Target, from Rothia DNA-directed RNA polymerase subunit beta: MSERERAETAQTQPEQQTQPEAQNQPEVGSQPGGLTPVERRILEVERRRFKHQGSKEKAIIAAGFTPIAYYQRLNVMLDDERVRAAAPQIIDVLRARRDTD

Starting nanobody: QVQLVESGGGLVQAGGSLRLSCGASGTTFSPDLMGWYRQASGKQRELVASISLLGSTKYADSVKGRFTISRDNAKNTVYLQMNSLKPEDTAVYYCKATFLIGGGFLRYWGQGTQVTVSS

Predicted structure:
């Protein structure tokens, strides 16, 4: 029996902008447990609450991603223990939602 | 949109083996999680095994040591190797794929494939 999450319809607007681009932070991916700038920007979007999916999509684009690239990167981050160690509340919640029927 | 196609079910004697396959089509994304569930006649559907994109696995206690889940991300295909089969493994086996897109998880199921283990 197929089960599908309902997609939210496109919504009219409200915008929750992320912070300005964080280009002043160097990549720390050479250190264990550090997050790259890309990973930090993704997690900043994930920390926000959005009433409608269209608002999240605008925030994703404003953070510098296509929606496709964003979710592909987040998918890899979900299984990465280094990322989980740095953001356990976000990663553990997303893993639990993924693993639910 | 996304379709899951299962194969590999059938009739097998107790102690035998089967390998199930399930390919996901209609998407450019790899599923975040793929897995197998089974439903015996008159019973609730239960998780058999799941595997994440980077290979983290989970198994039902009743199949640990006998079943192995694996995936080929280039083909968007998940496999279940079932060894040492028992009559209690008789069920319809369903493939499930979960995608993280659009701010949530979308879940798709296959039509199911019958596995029958005779004594």
């Amino acid at each position: 029996m197929s089960e599908r999450e309902r997609a939210e319809t496109a919504q009219t607007q409200p915008e929750q902008q992320t912070q300005p681009e964080a280009q002043n932070q160097p990549e720390v991916g050479s250190q264990p447990g550090g997050l790259t700038p890309v990973e930090r920007r993704i997690l900043e979007v994930e920390r926000r609450r959005f009433k409608h999916q269209g608002s999240k999509e605008k925030a994703i684009i404003a953070a510098g991603f296509t929606p496709i690239a964003y979710y592909q990167r987040l998918n890899v981050m979900l299984d990465d223990e280094r990322v989980r160690a740095a953001a356990p509340q976000i990663i553990d919640v997303l893993r639990a939602r993924r693993d639910t029927d | 949109q996304v379709q899951l196609v299962e194969s590999g079910g059938g009739l097998v004697q107790a102690g035998g083996s089967l390998r199930l396959s399930c390919g996901a089509s209609g998407t450019t994304f790899s599923p975040d999680l793929m897995g197998w569930y089974r439903q015996a006649s008159g019973k609730q559907r239960e998780l058999v095994a799941s595997i994440s994109l980077l290979g983290s696995t989970k198994y039902a206690d009743s199949v640990k040591g006998r079943f192995t889940i694996s995936r080929d991300n280039a083909k968007n295909t998940v496999y279940l190797q079932m060894n040492s089969l028992k009559p209690e493994d008789t069920a319809v086996y369903y493939c499930k794929a979960t995608f993280l897109i659009g701010g949530g998880f979308l879940r798709y199921w296959g039509q199911g494939t019958q596995v029958t283990v005779s004594s």

The site spans target helices carrying Y71, N75, D79, R97 and R98, and loops carrying H52 and D101. Numbering runs sequentially along each chain, without an antibody scheme. All structures and binding outcomes here are computed predictions, with no measured affinities behind them.

Trial 1. Binder K96, in CDR3, forms a salt bridge with target D101. Does K to L at position 96 weaken or strengthen the association?

Prediction: Weakens it. No reliable pose emerges, probably because leucine cannot pair with the acid. The starting nanobody remains the working design.

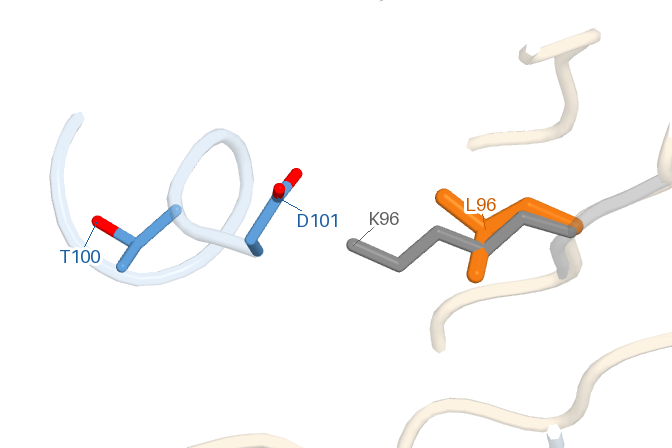
K to L at position 96, overlaid on the earlier pose near target T100 and D101, with the old side chain gray, the new orange and the target blue. Dashes in these pictures mark polar contacts in a single prediction; the text goes by what most predictions agree on, which may be fewer bonds.

Trial 2. In CDR3, binder L100 packs against target Y71 and L74, while R107 hydrogen-bonds to the backbone of target R97 and T100. Do L to F at position 100 and R to Q at position 107 reduce affinity?

Prediction: Yes, affinity seems to decrease. The pose becomes uncertain, perhaps through added bulk or lost charge, and both mutations are dropped.

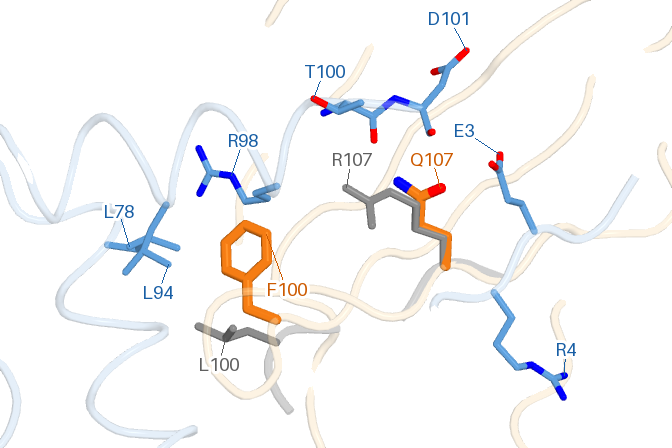
L to F at position 100 and R to Q at position 107, overlaid near target L78, L94 and T100.

Trial 3. Binder L33, in CDR1, rests against target R98, and R107 holds the target backbone. Do L to M at position 33 and R to Y at position 107 improve binding?

Prediction: No, a regression, again without a dependable pose. Both discarded pairs remove arginine 107, which suggests it matters, though neither isolates it.

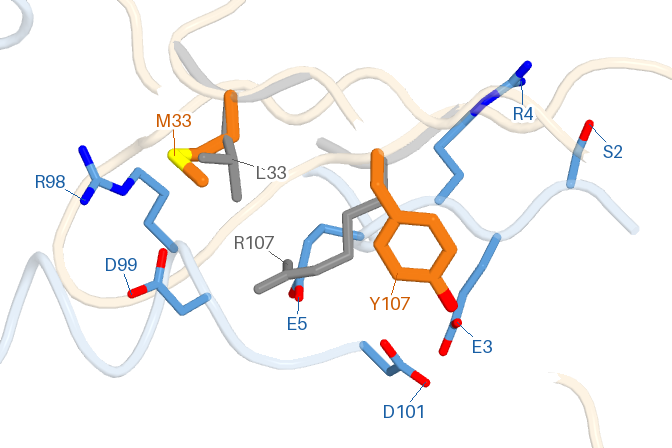
L to M at position 33 and R to Y at position 107, overlaid near target R98 and D101.

Trial 4. Binder P31 (CDR1) grazes target N75, L53 (CDR2) packs against it, and I101 (CDR3) brushes target Y71. Do P to I at position 31, L to S at position 53 and I to F at position 101 weaken or strengthen the association?

Prediction: They strengthen it greatly, giving a new working design. The pose shifts: binder F101 packs against target Y71, plausibly a good aromatic match, and binder L100 gains a backbone hydrogen bond to target N75. The new I31 and S53 contribute little direct contact, and binder D32 now sits near the like-charged target D79. No mutation can be credited alone.

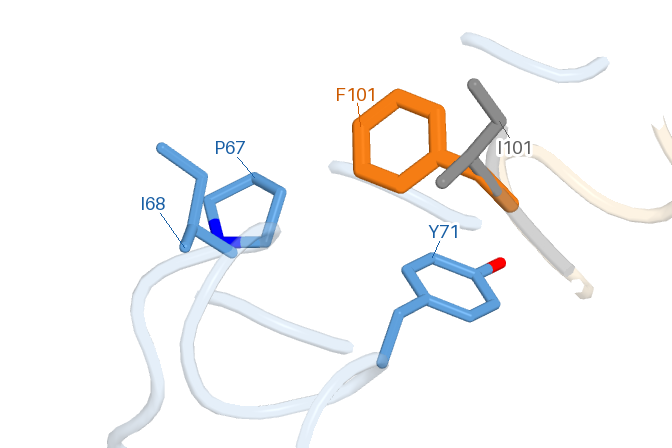
I to F at position 101, with target P67, I68 and Y71.

Trial 5. In CDR3, the backbone of binder G103 hydrogen-bonds to target Y71, while G104 has no lasting contact. Do G to L at position 103 and G to E at position 104 reduce affinity?

Prediction: No, affinity seems to increase, and both join the working design. Binder L103 lies against target H52, Q53 and K56 and bonds through its backbone to target R97, with which E104 forms a salt bridge. The backbone of binder G102 now bonds to target K56 and Y71. Added packing and charge pairing may both help.

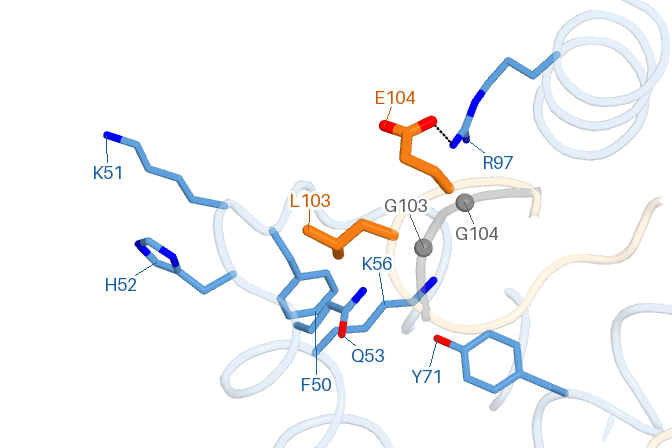
G to L at position 103 and G to E at position 104, with target H52, Q53, K56 and R97.

Trial 6. Binder F29 (CDR1) packs against target Y71 and Q72, and K58 (CDR2) pairs with target D99. Do F to L at position 29 and K to R at position 58 improve binding?

Prediction: No; binding is about the same, and the working design stands. Leucine also reaches target I68, while arginine loses the salt bridge. The effects may be small or may cancel.

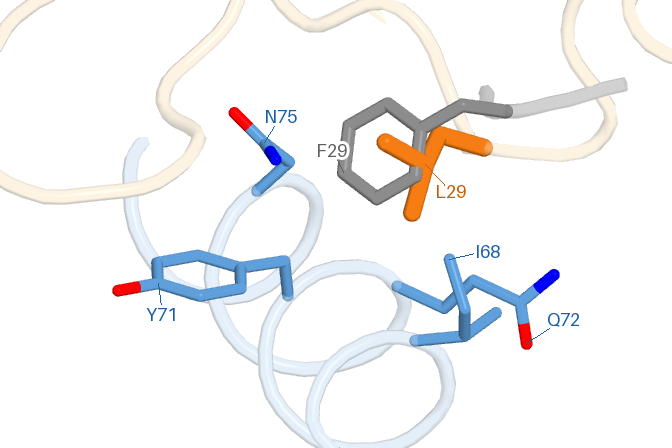
F to L at position 29, with target I68, Y71 and Q72.

Trial 7. Binder F29 meets target Y71 and Q72, S53 skims target V76, and L103 covers target H52, Q53 and K56. Do F to Y at position 29, S to N at position 53 and L to S at position 103 weaken or strengthen the association?

Prediction: They weaken it sharply and are discarded. Tyrosine retains only target Q72, and asparagine makes glancing contacts. Serine, probably too small, loses leucine's packing, and binder E104 loses its salt bridge.

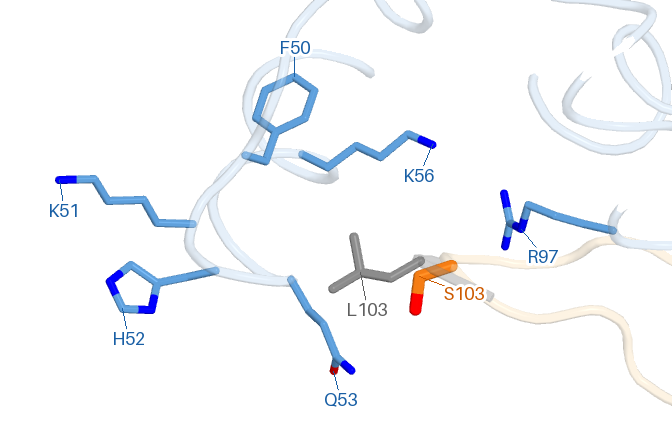
L to S at position 103, with target H52, Q53 and K56.

Trial 8. Binder L100 and G102 both contact target Y71, and F105, also in CDR3, packs against target L78, L94, R97 and R98. Do L to T at position 100, G to N at position 102 and F to T at position 105 reduce affinity?

Prediction: Yes, affinity seems to fall steeply, so none is kept. No convincing pose remains, possibly because small polar threonines replace two hydrophobic anchors.

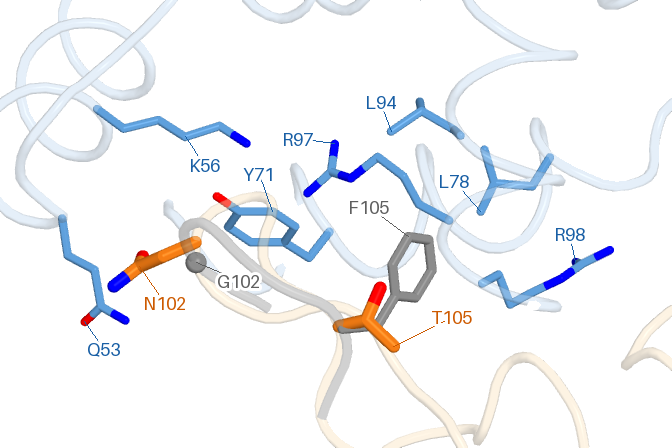
G to N at position 102 and F to T at position 105, overlaid near target Y71, L78 and L94.

Trial 9. Binder S30 (CDR1) and F99 (CDR3) lightly touch target Q72 and N75 respectively, while F105 spans target L78, L94, R97 and R98. Do S to T at position 30, F to H at position 99 and F to L at position 105 improve binding?

Prediction: No, a large regression, and the working design stays. Binder T30 and H99 gain hydrogen bonds to target Q72 and N75, but L105 reaches only target R98. Lost packing probably outweighs the new bonds.

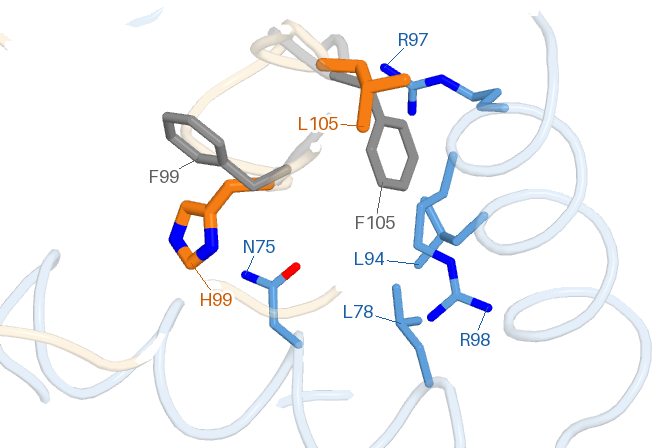
F to H at position 99 and F to L at position 105, with target N75, L78 and R98.

Trial 10. In CDR3, binder T98 grazes target R98, G102 bonds to target K56 and Y71, and E104 pairs with target R97. Do T to V at position 98, G to D at position 102 and E to K at position 104 weaken or strengthen the association?

Prediction: They weaken it greatly and are set aside. Valine packs against target R98, but aspartate loses the bond to target K56. Lysine breaks the salt bridge and may repel target R97.

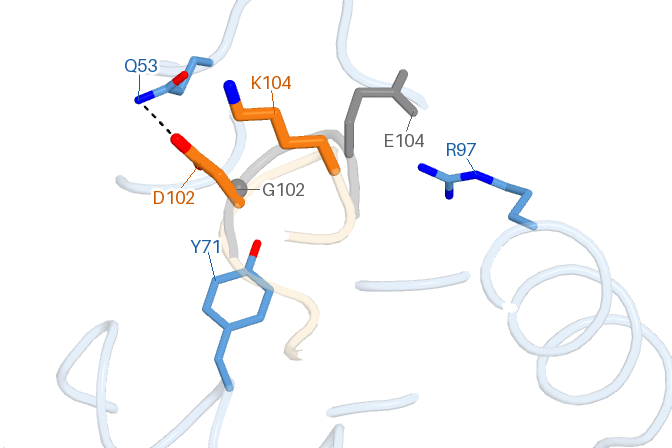
G to D at position 102 and E to K at position 104, with target Q53, Y71 and R97.

Trial 11. In CDR2, binder S52 touches target D79 and S53 skims target V76, while L100 packs and bonds to target N75 through its backbone. Do S to Y at position 52, S to N at position 53 and L to P at position 100 reduce affinity?

Prediction: Yes, affinity seems to drop sharply, and all are rejected. The pose is unresolved. Proline, lacking an amide hydrogen, may disrupt backbone bonding, and tyrosine may crowd the interface.

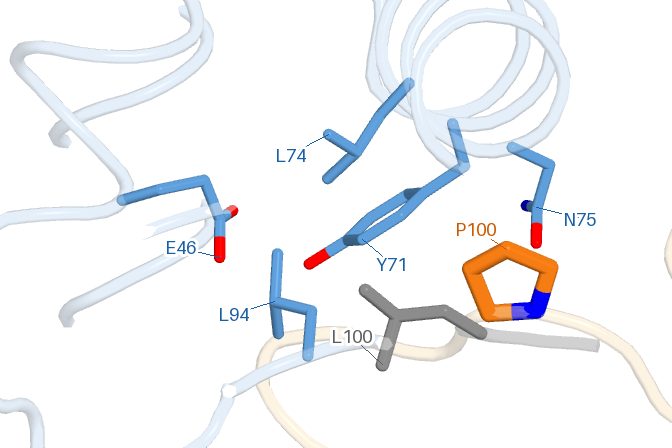
L to P at position 100, overlaid near target Y71, L74 and N75.

Trial 12. Binder S52 lies against target D79. Does S to N at position 52 improve binding?

Prediction: No; binding is neither better nor worse, so serine stays. Asparagine keeps the contact, and binder S53 gains hydrogen bonds to target D79 without evident benefit. Either small polar residue appears to fit.

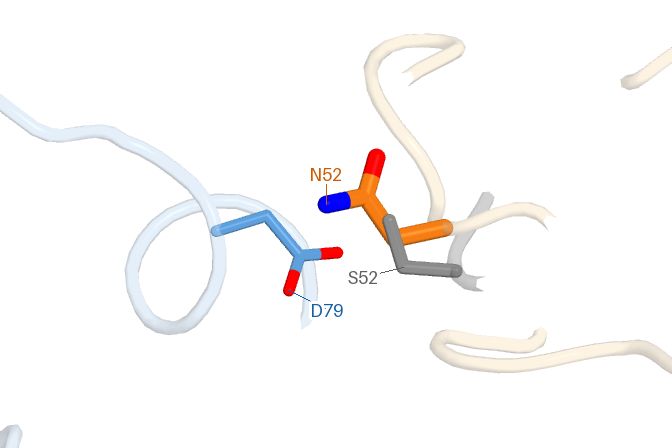
S to N at position 52, with target D79.

Trial 13. Binder L33 rests on target R98, and L54 (CDR2) on target V76, D79 and D80. Do L to P at position 33 and L to F at position 54 weaken or strengthen the association?

Prediction: They weaken it and are dropped. Both positions keep their partners, but binder D32 and E104 lose their salt bridges. Proline may distort CDR1, though the direct contacts offer no explanation.

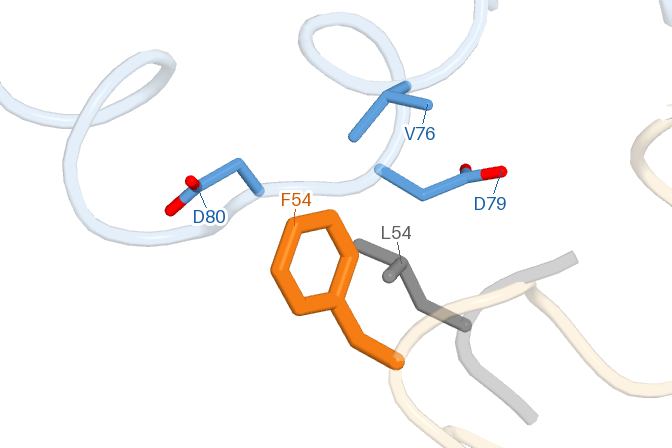
L to F at position 54, with target V76, D79 and D80.

Trial 14. Binder L33 and F105 flank target R98, and S52 touches target D79. Do L to N at position 33, S to H at position 52 and F to D at position 105 reduce affinity?

Prediction: Yes, affinity seems to decrease greatly, and none is retained. No trustworthy pose forms. Aspartate probably suits target L78 and L94 poorly, despite the nearby arginines.

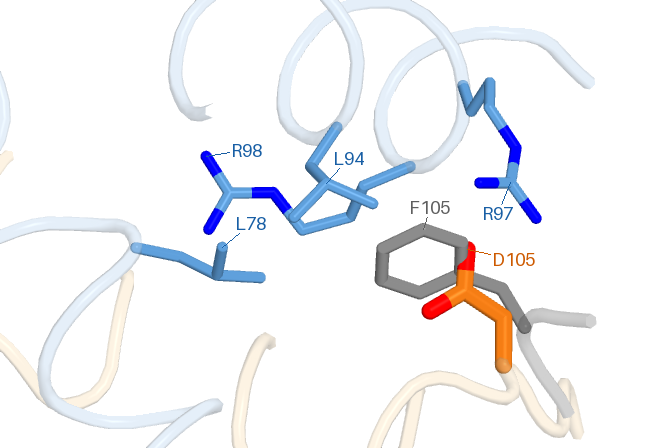
F to D at position 105, overlaid near target L78, L94, R97 and R98.

Trial 15. Binder F29 meets target Y71 and Q72, L103 covers target H52, Q53 and K56, and F105 reaches target L78 and L94. Do F to I at position 29, L to Y at position 103 and F to V at position 105 improve binding?

Prediction: No, a regression, leaving the working design unchanged. Isoleucine loses target Y71, tyrosine loses target H52, and valine loses both leucines. Shape seems to matter as well as hydrophobicity.

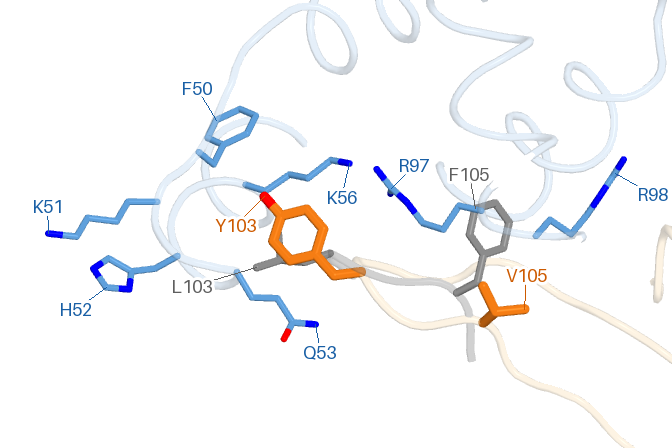
L to Y at position 103 and F to V at position 105, with target H52, K56, L78 and L94.

Trial 16. Binder D32, in CDR1, packs against target N75 and forms a salt bridge with target R98, close to target D79. Does D to S at position 32 weaken or strengthen the association?

Prediction: Strengthens it, and serine is kept, though it makes no steady contact. The pose shifts, binder I31 settles against target Q72 and N75, and binder S53 hydrogen-bonds to target D79. Relieving repulsion between the acids probably outweighs the lost bridge.

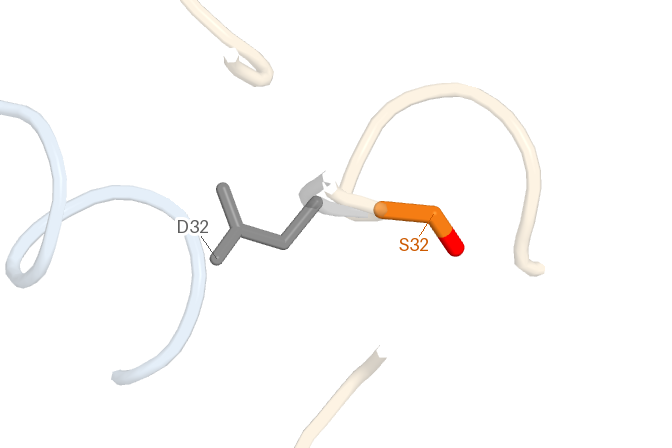
D to S at position 32, with the old binder overlaid on the new pose and no target residue close enough to draw.

The best design combines trials 4, 5 and 16 and is predicted to bind far better than the start: QVQLVESGGGLVQAGGSLRLSCGASGTTFSISLMGWYRQASGKQRELVASISSLGSTKYADSVKGRFTISRDNAKNTVYLQMNSLKPEDTAVYYCKATFLFGLEFLRYWGQGTQVTVSS

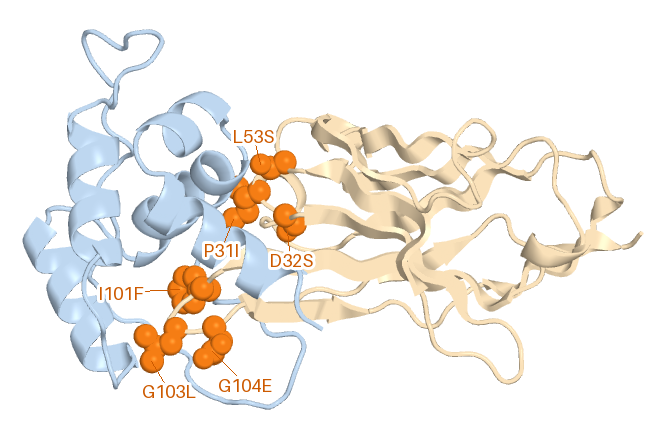
The final complex, with the target pale blue, the binder pale orange and mutated side chains as orange spheres.

The predictions favor a hydrophobic CDR3 on the binder: L100 and F101 against target Y71, L103 against target H52, Q53 and K56, and F105 across target L78, L94, R97 and R98. Glycine at binder position 102 supplies backbone bonds, and leucines at 33 and 54 add packing. Binder K96 and R107 pair with target D101, while small neutral polar residues at binder positions 52 and 53 suit target D79. Binder E104 is retained, although its salt bridge is not among the final contacts.

The predictions disfavor an acid at binder position 32 and leucine at 96. They also argue against shrinking F105, replacing L100, L103 or R107, or placing lysine at 104, though those mutations were tested only in combinations.